# A minibinder against a Characoidei CARD domain, mutation by mutation

The binder covered a largely helical face of a CARD domain-containing protein from Characoidei fish. This surface mixed hydrophobic side chains with charged, mostly acidic ones, and had loops at its edges. Every structure and binding outcome here was computed, and none was tested experimentally.

Target sequence: LSADELSKVRLELIARVSEAVLKDVIDGLRSSNPPVLTGREANQILQANQVQEDRVGQLVDMVYNKGDVASVLMISILEQKDKHLTEKLDPEVKMNFKLQNNIFPC

Starting binder: SVRREVERLLREARRLMEEVARRVDHKILVRYLRKVVREYGRMPPSPRVRRMLEKLIRILREILAAA

A model of the two together, with the target as the first chain:
């Protein structure tokens, strides 16, 4: 994947994910088996940031750092909540969400 | 050939997907992965599709290992 395509995924998520969708995704990631997020991590995302776009950015960065399975799980929940978001993604990106460290702030 | 490799990888991905569907109790994830397998199977064979299938297979195996 080109860096441009990977940057667009992060930017698209920041721009499109609503507060309701963010909470649904966090809930899904906490209730998965095995859980992707802890309650502490969910609270960090929601309480440490006042700006919704920063909450989404932190979620994406946390999940990205947890690996490919965690990333695919997040995308699957996002697709259920916002099908238009994933319809624009390149097919390779749907399974290759993890990016090089320098593209996403970690 | 690339075509034969893609066909082999696609058969393996479909086999793993059925095992994931039986063992993994996560309807949303399973539905999404089935869509990805279907989408990759419709693409013309190429070295890019081969790499995509290799990654998909790795992810499916990781999911099964955690199940």
């Amino acid at each position: 994947l080109s860096a441009d395509e990977l940057s667009k995924v992060r930017l698209e998520l920041i721009a499109r994910v609503s507060e309701a969708v963010l909470k649904d995704v966090i809930d899904g990631l906490r209730s998965s088996n095995p859980p992707v997020l802890t309650g502490r991590e969910a609270n960090q995302i929601l309480q440490a940031n006042q700006v919704q776009e920063d909450r989404v950015g932190q979620l994406v960065d946390m999940v990205y750092n947890k690996g490919d399975v965690a990333s695919v799980l997040m995308i699957s929940i996002l697709e259920q909540k916002d099908k238009h978001l994933t319809e624009k993604l390149d097919p390779e990106v749907k399974m290759n969400f993890k990016l090089q460290n320098n593209i996403f702030p970690c | 050939s690339v075509r034969r490799e893609v066909e082999r990888l696609l058969r393996e991905a479909r086999r793993l997907m059925e095992e994931v569907a039986r063992r993994v109790d996560h309807k949303i994830l399973v539905r999404y992965l089935r869509k990805v397998v279907r989408e990759y199977g419709r693409m013309p064979p190429s070295p890019r599709v081969r790499r995509m299938l290799e990654k998909l297979i790795r992810i499916l195996r990781e999911i099964l290992a955690a199940a």

The 67-residue binder had three helices, with the second and third facing the target. Each design was made from the best one so far, called the reference, and compared with it.

## 1. I28->L + E39->V

On binder helix 2, I28 rested against target S76 and Q80, while E39 touched target P91 and formed a salt bridge with target K94. The predicted affinity conferred by the pair trailed that of the reference.

The binder shifted, with L28 meeting target I77 and Q80 and V39 only grazing target E92. Binder H26 reached target S32, but binder V36 lost target M95 and binder Y40 lost target P91. Valine cannot form the salt bridge, a plausible cost, although neither mutation was tried alone.

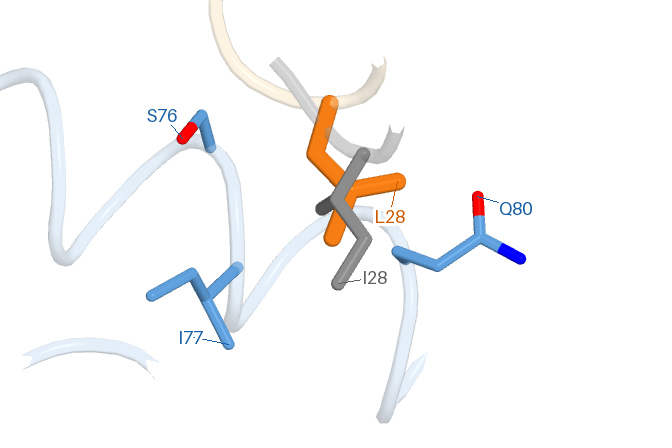
I28->L beside target S76, I77 and Q80, with the old side chain gray, the new one orange and target residues blue. These views use one predicted model apiece and draw its polar contacts as dashes; the text goes by what most predictions agree on, which may be fewer bonds.

## 2. I59->K

I59, on binder helix 3, lay against target D68, V72 and M95. The I59->K mutant was expected to bind far less avidly than the reference.

No reliable binding arrangement emerged. Lysine might look like a partner for target D68, but it probably forced a charge into the greasy patch formed by target V72 and M95.

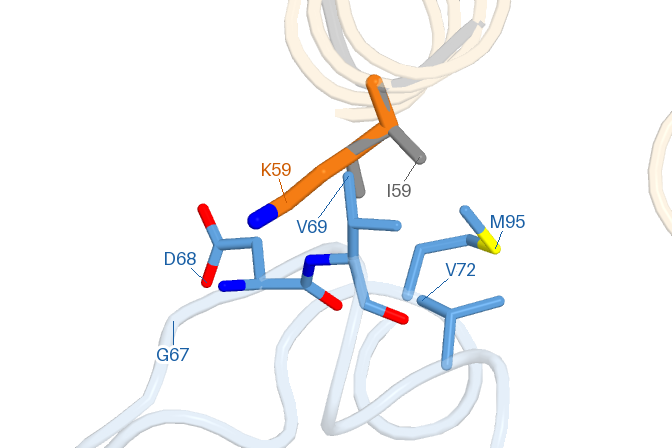
I59->K overlaid on the earlier design's pose, near target D68, V69, V72 and M95.

## 3. L33->Y + L56->M

L33, on binder helix 2, just brushed target V72 and M95, and L56, on helix 3, leaned on target M95. Carrying both mutations, the design was predicted to be a much weaker binder than the reference.

The complex could not be modelled with confidence. A bulky tyrosine or a more flexible methionine may have disturbed the snug packing there, but their effects could not be separated.

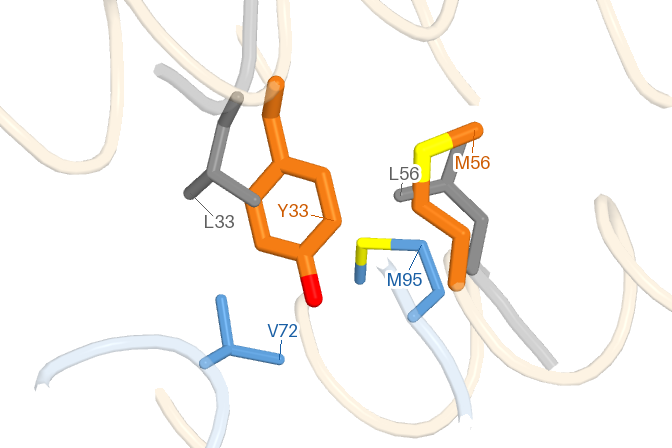
L33->Y + L56->M overlaid on the earlier design's pose, beside target V72 and M95.

## 4. K27->P

K27, at the start of binder helix 2, had no consistent contact with the target. The binder with K27->P was predicted to bind more avidly than the reference, and it became the new reference.

P27 stayed clear of the target too, so contacts did not explain the gain. Proline often suits the first turn of a helix and may have steadied this one.

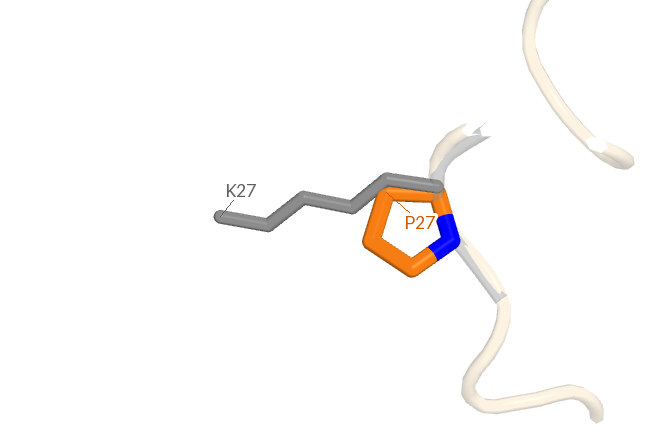
K27->P, with no target residue close enough to draw.

## 5. M52->R

M52, on binder helix 3, nestled against target P91 and E92. Modelled affinity after M52->R fell sharply.

The binder moved, and R52 lay against target L99 instead. Binder E39 lost its salt bridge to target K94, and binder Y40 lost its hold on target P91. Despite the nearby acid, the site apparently suited a neutral, hydrophobic side chain better than a charged one.

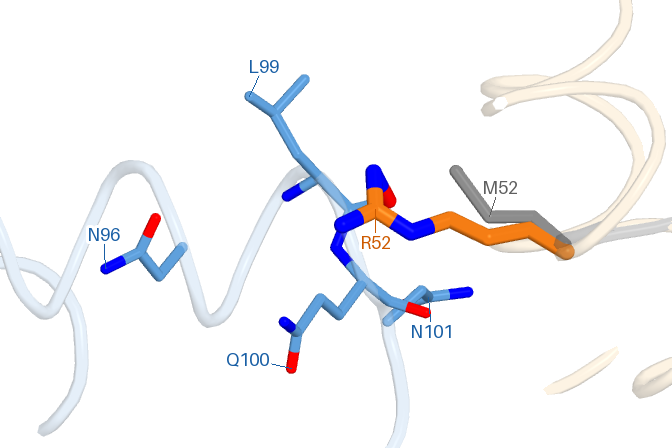
M52->R near target N96, L99, Q100 and N101, with the old binder overlaid on the new pose.

## 6. Y40->M

Y40, on binder helix 2, hydrogen-bonded to the backbone of target P91 and pressed against target P91 and M95. The computed affinity conferred by Y40->M fell short of the reference's.

M40 found no lasting partner, and binder I59 lost target M95. Methionine kept hydrophobic character but probably could not replace tyrosine's flat ring and hydrogen-bonding hydroxyl.

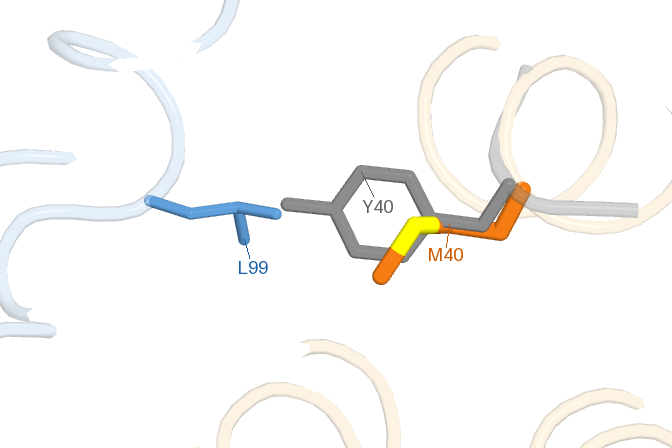
Y40->M near target L99, with the old binder overlaid on the new pose.

## 7. E39->N

Binder E39 sat against target P91 and paired with target K94. The E39->N mutant was expected to bind less avidly than the reference.

N39 made no stable contact. Binder R48 gained packing against target E92, but binder Y40 and M52 both lost target P91. Like the earlier valine, asparagine is shorter than glutamate and uncharged, which suggested that the salt bridge helped seat this end of helix 2.

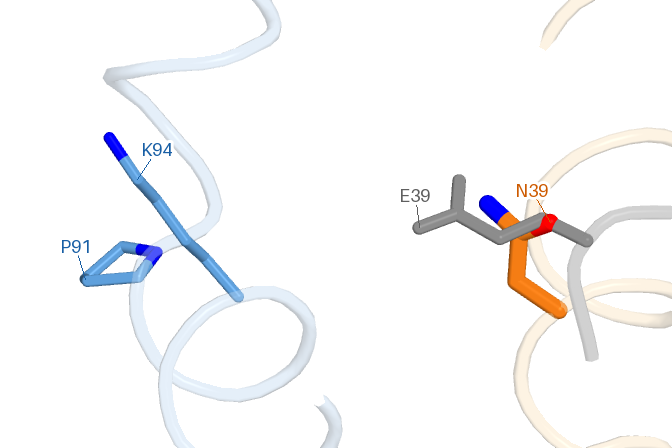
E39->N beside target P91 and K94.

## 8. A66->Q

A66, near the end of binder helix 3, had no regular target partner. Carrying A66->Q, the binder was predicted to be about as strong as the reference, and the mutation was not kept.

Q66 only skimmed target P34 and V69. This edge of the interface seemed to have room for a longer polar side chain without rewarding it.

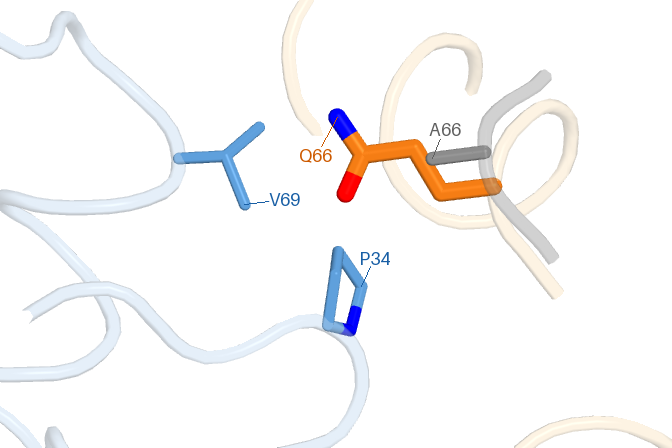
A66->Q beside target P34 and V69.

## 9. I28->G + M52->E

In the reference, binder I28 lay on target S76, I77 and Q80, and binder M52 on target P91 and E92. The binder with both mutations was predicted to bind far less avidly.

The pose changed, leaving G28 in faint contact with target S76 and Q80 and E52 without a partner. Salt bridges from binder E39, R48 and K55 to target K94, D90 and D68, respectively, disappeared. Glycine removed a packing side chain and glutamate brought negative charge toward target E92, so either could have been responsible.

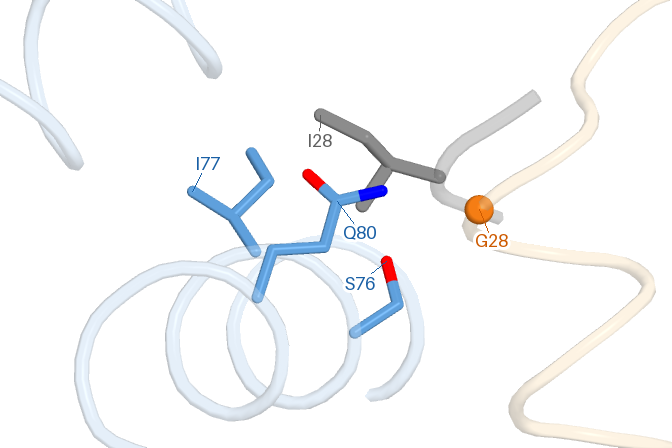
I28->G beside target S76, I77 and Q80.

## 10. Y40->N

Binder Y40 engaged target P91 and M95, with a hydrogen bond to the former's backbone. Predicted affinity after Y40->N was greatly reduced.

The binder shifted and N40 made no lasting contact. Binder R58 gained a salt bridge to target D68, but binder E39 lost target K94 and binder I59 lost target M95. Asparagine can hydrogen-bond, yet it probably lacked both tyrosine's reach and the hydrophobic bulk that methionine had partly retained.

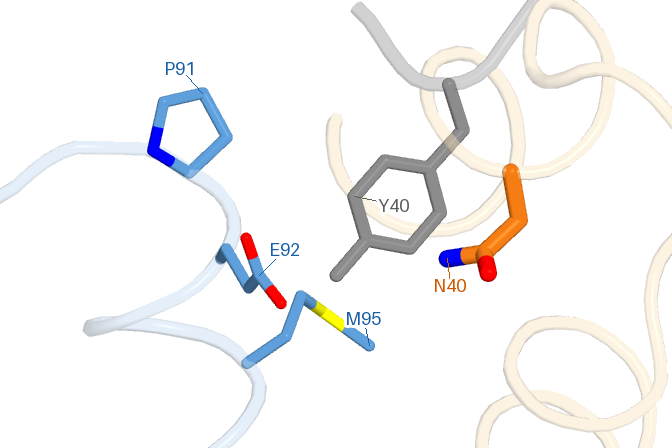
Y40->N beside target P91, E92 and M95.

## 11. H26->N

H26, in the binder loop before helix 2, rested on target L73. The predicted affinity conferred by H26->N exceeded that of the reference, so this design, which also carried P27, replaced it.

N26 hydrogen-bonded to the backbone of target N33, and binder K55 picked up packing against target D68. The compact amide likely suited the exposed backbone of that target loop better than the histidine ring had.

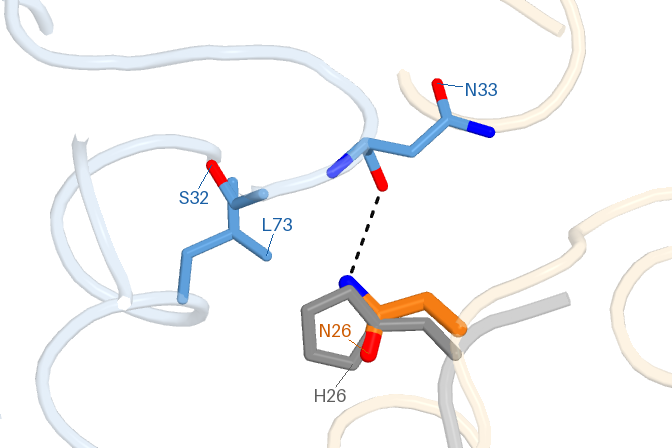
H26->N among target S32, N33 and L73.

## 12. R51->S

R51, on binder helix 3, did not consistently touch the target. The R51->S mutant was expected to bind less avidly than the reference.

S51 made no stable contact either, and binder K55 stopped packing against target D68. The contacts offered no clear explanation, although a small polar serine may have supported the helix less well.

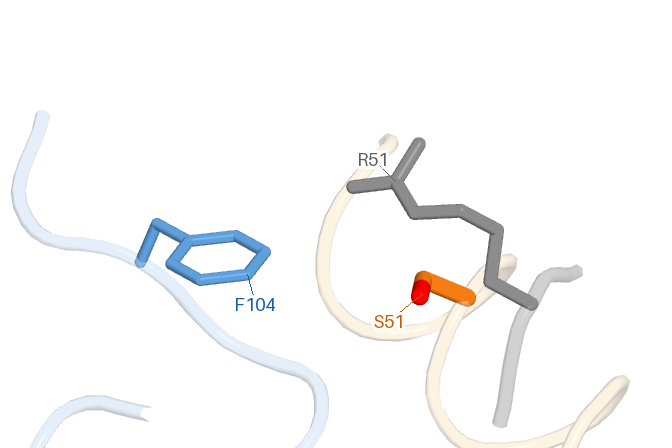
R51->S near target F104.

## 13. R51->Y

Binder R51, still without a regular target partner, was next replaced by an aromatic residue. Carrying R51->Y, the binder was predicted to be much like the reference in strength, and the arginine stayed.

Y51 lay against target F104, while binder R48 lost its salt bridge to target E92 and binder K55 lost its packing on target D68. The gain and losses may have cancelled. Since the same K55 packing vanished with serine, that loss alone could not explain serine's result.

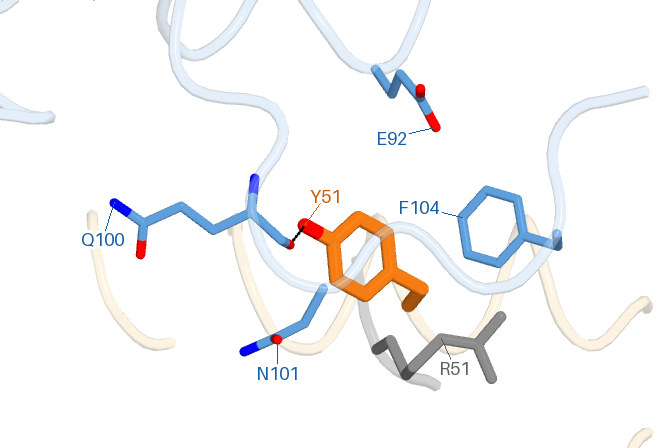
R51->Y near target E92, Q100, N101 and F104.

## 14. Y40->G + E62->L

In this reference, binder Y40 only brushed target M95, and E62, on binder helix 3, rested on target V69. The binder with both mutations was predicted to bind much less avidly.

L62 still met target V69, but G40 had no steady partner and the pose moved. Binder Y32 lost a hydrogen bond to the backbone of target K94, binder V36 lost target M95, and binder R48 lost its salt bridge to target E92. Earlier substitutions made the missing tyrosine the likelier cause, though leucine was never tested alone.

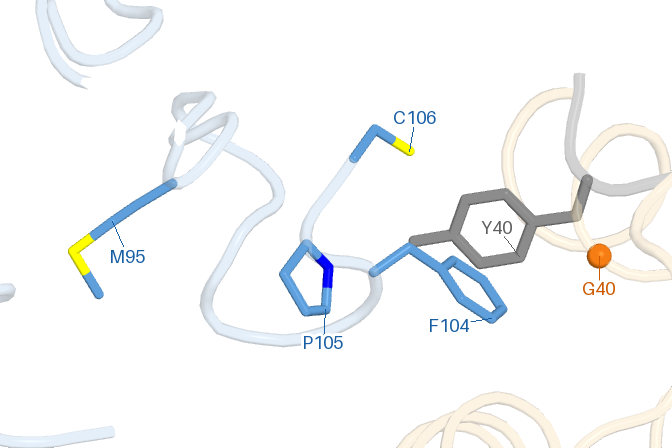
Y40->G near target M95, F104, P105 and C106.

## 15. D25->T + M52->E

D25, in the binder loop, lightly touched target N33, and binder M52 now only grazed target E92. Computed affinity after these mutations dropped steeply.

T25 kept the light contact, while E52 found no partner and the binder shifted. Binder N26 and Y32 lost their hydrogen bonds to the target backbone, and binder V36 left target M95. Every design with a charge at binder position 52 had fared badly, pointing to the glutamate without ruling out the threonine.

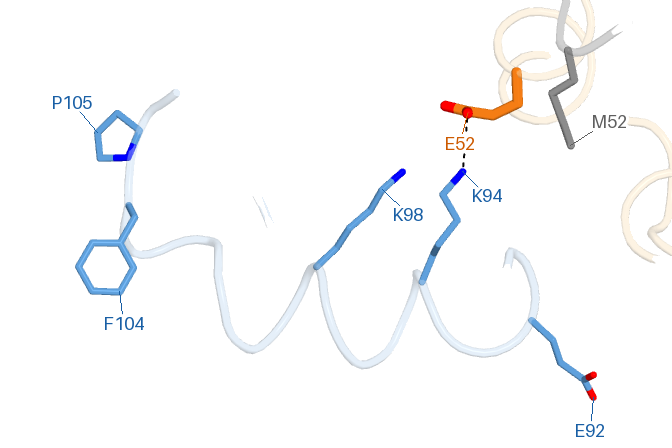
M52->E near target E92, K94, K98, F104 and P105.

## 16. R51->V

Binder R51 had no persistent target contact in the reference. The predicted affinity conferred by R51->V roughly equalled the reference's, and the mutation was not carried forward.

V51 also stayed off the target. The pose shifted, binder Y32 lost its hydrogen bond to target K94, and binder K55 let go of target D68. Contacts did not explain this tolerance. Valine favors helices no more than serine does, which also weakened the helix explanation for serine.

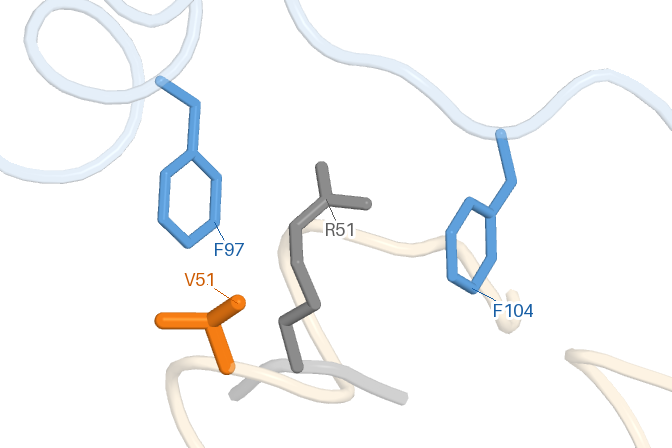
R51->V near target F97 and F104.

## 17. M17->L + L60->M

Neither M17, on binder helix 1, nor L60, on helix 3, made consistent target contact. The double mutant was expected to bind more avidly than the reference, and it took over that role.

Both new residues remained off the target, and binder K55 lost its packing and salt bridge with target D68. The interface did not explain the gain. Packing within the binder may have improved, but neither mutation could be credited alone.

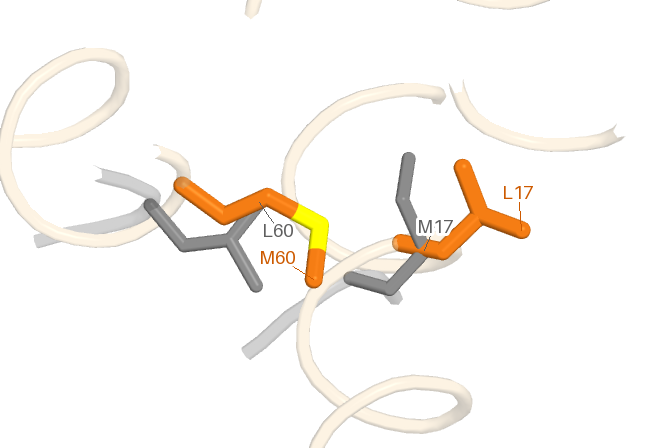
M17->L + L60->M, with no target residue close enough to draw.

## What this target wants from a binder

The best design overall carried M17->L + H26->N + K27->P + L60->M. It had a confidently modelled interface and was predicted to bind far better than the starting binder.

Final binder: SVRREVERLLREARRLLEEVARRVDNPILVRYLRKVVREYGRMPPSPRVRRMLEKLIRIMREILAAA

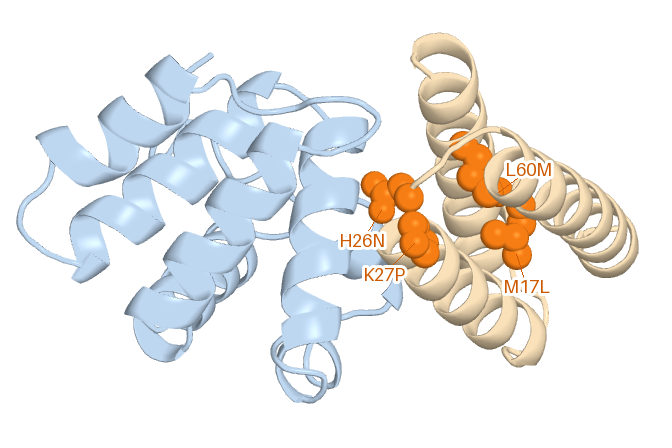
The final complex, with the target pale blue, the binder pale orange and side chains that differ from the start as orange spheres.

The predictions favored a hydrophobic center, with binder V36, L56 and I59 against target M95 and I59 also covering target V72. Binder I28, L29 and Y32 extended the packing along the target helix from V72 to Q80, though none was mutated alone. Binder position 40 did best as tyrosine, bonding to the backbone of target P91, and position 52 as methionine beside target E92.

Around that center, the models favored complementary charges, most clearly binder E39 opposite target K94. In the final model, binder R31 and K35 also paired with target E79, binder R48 with target D90 and E92, and binder R58 with target D68. At the binder's loop, the preference was for N26 to meet the backbone of target N33, followed by P27 to start helix 2.

The predictions argued against charge at binder positions 52 and 59, even with acidic target residues nearby, and against replacing binder Y40 or E39 with shorter side chains. Binder positions 51 and 66 offered some freedom, apart from serine at 51, but no gain. Residues that never touched the target also mattered, so the predictions favored attention to the binder's own fold as well.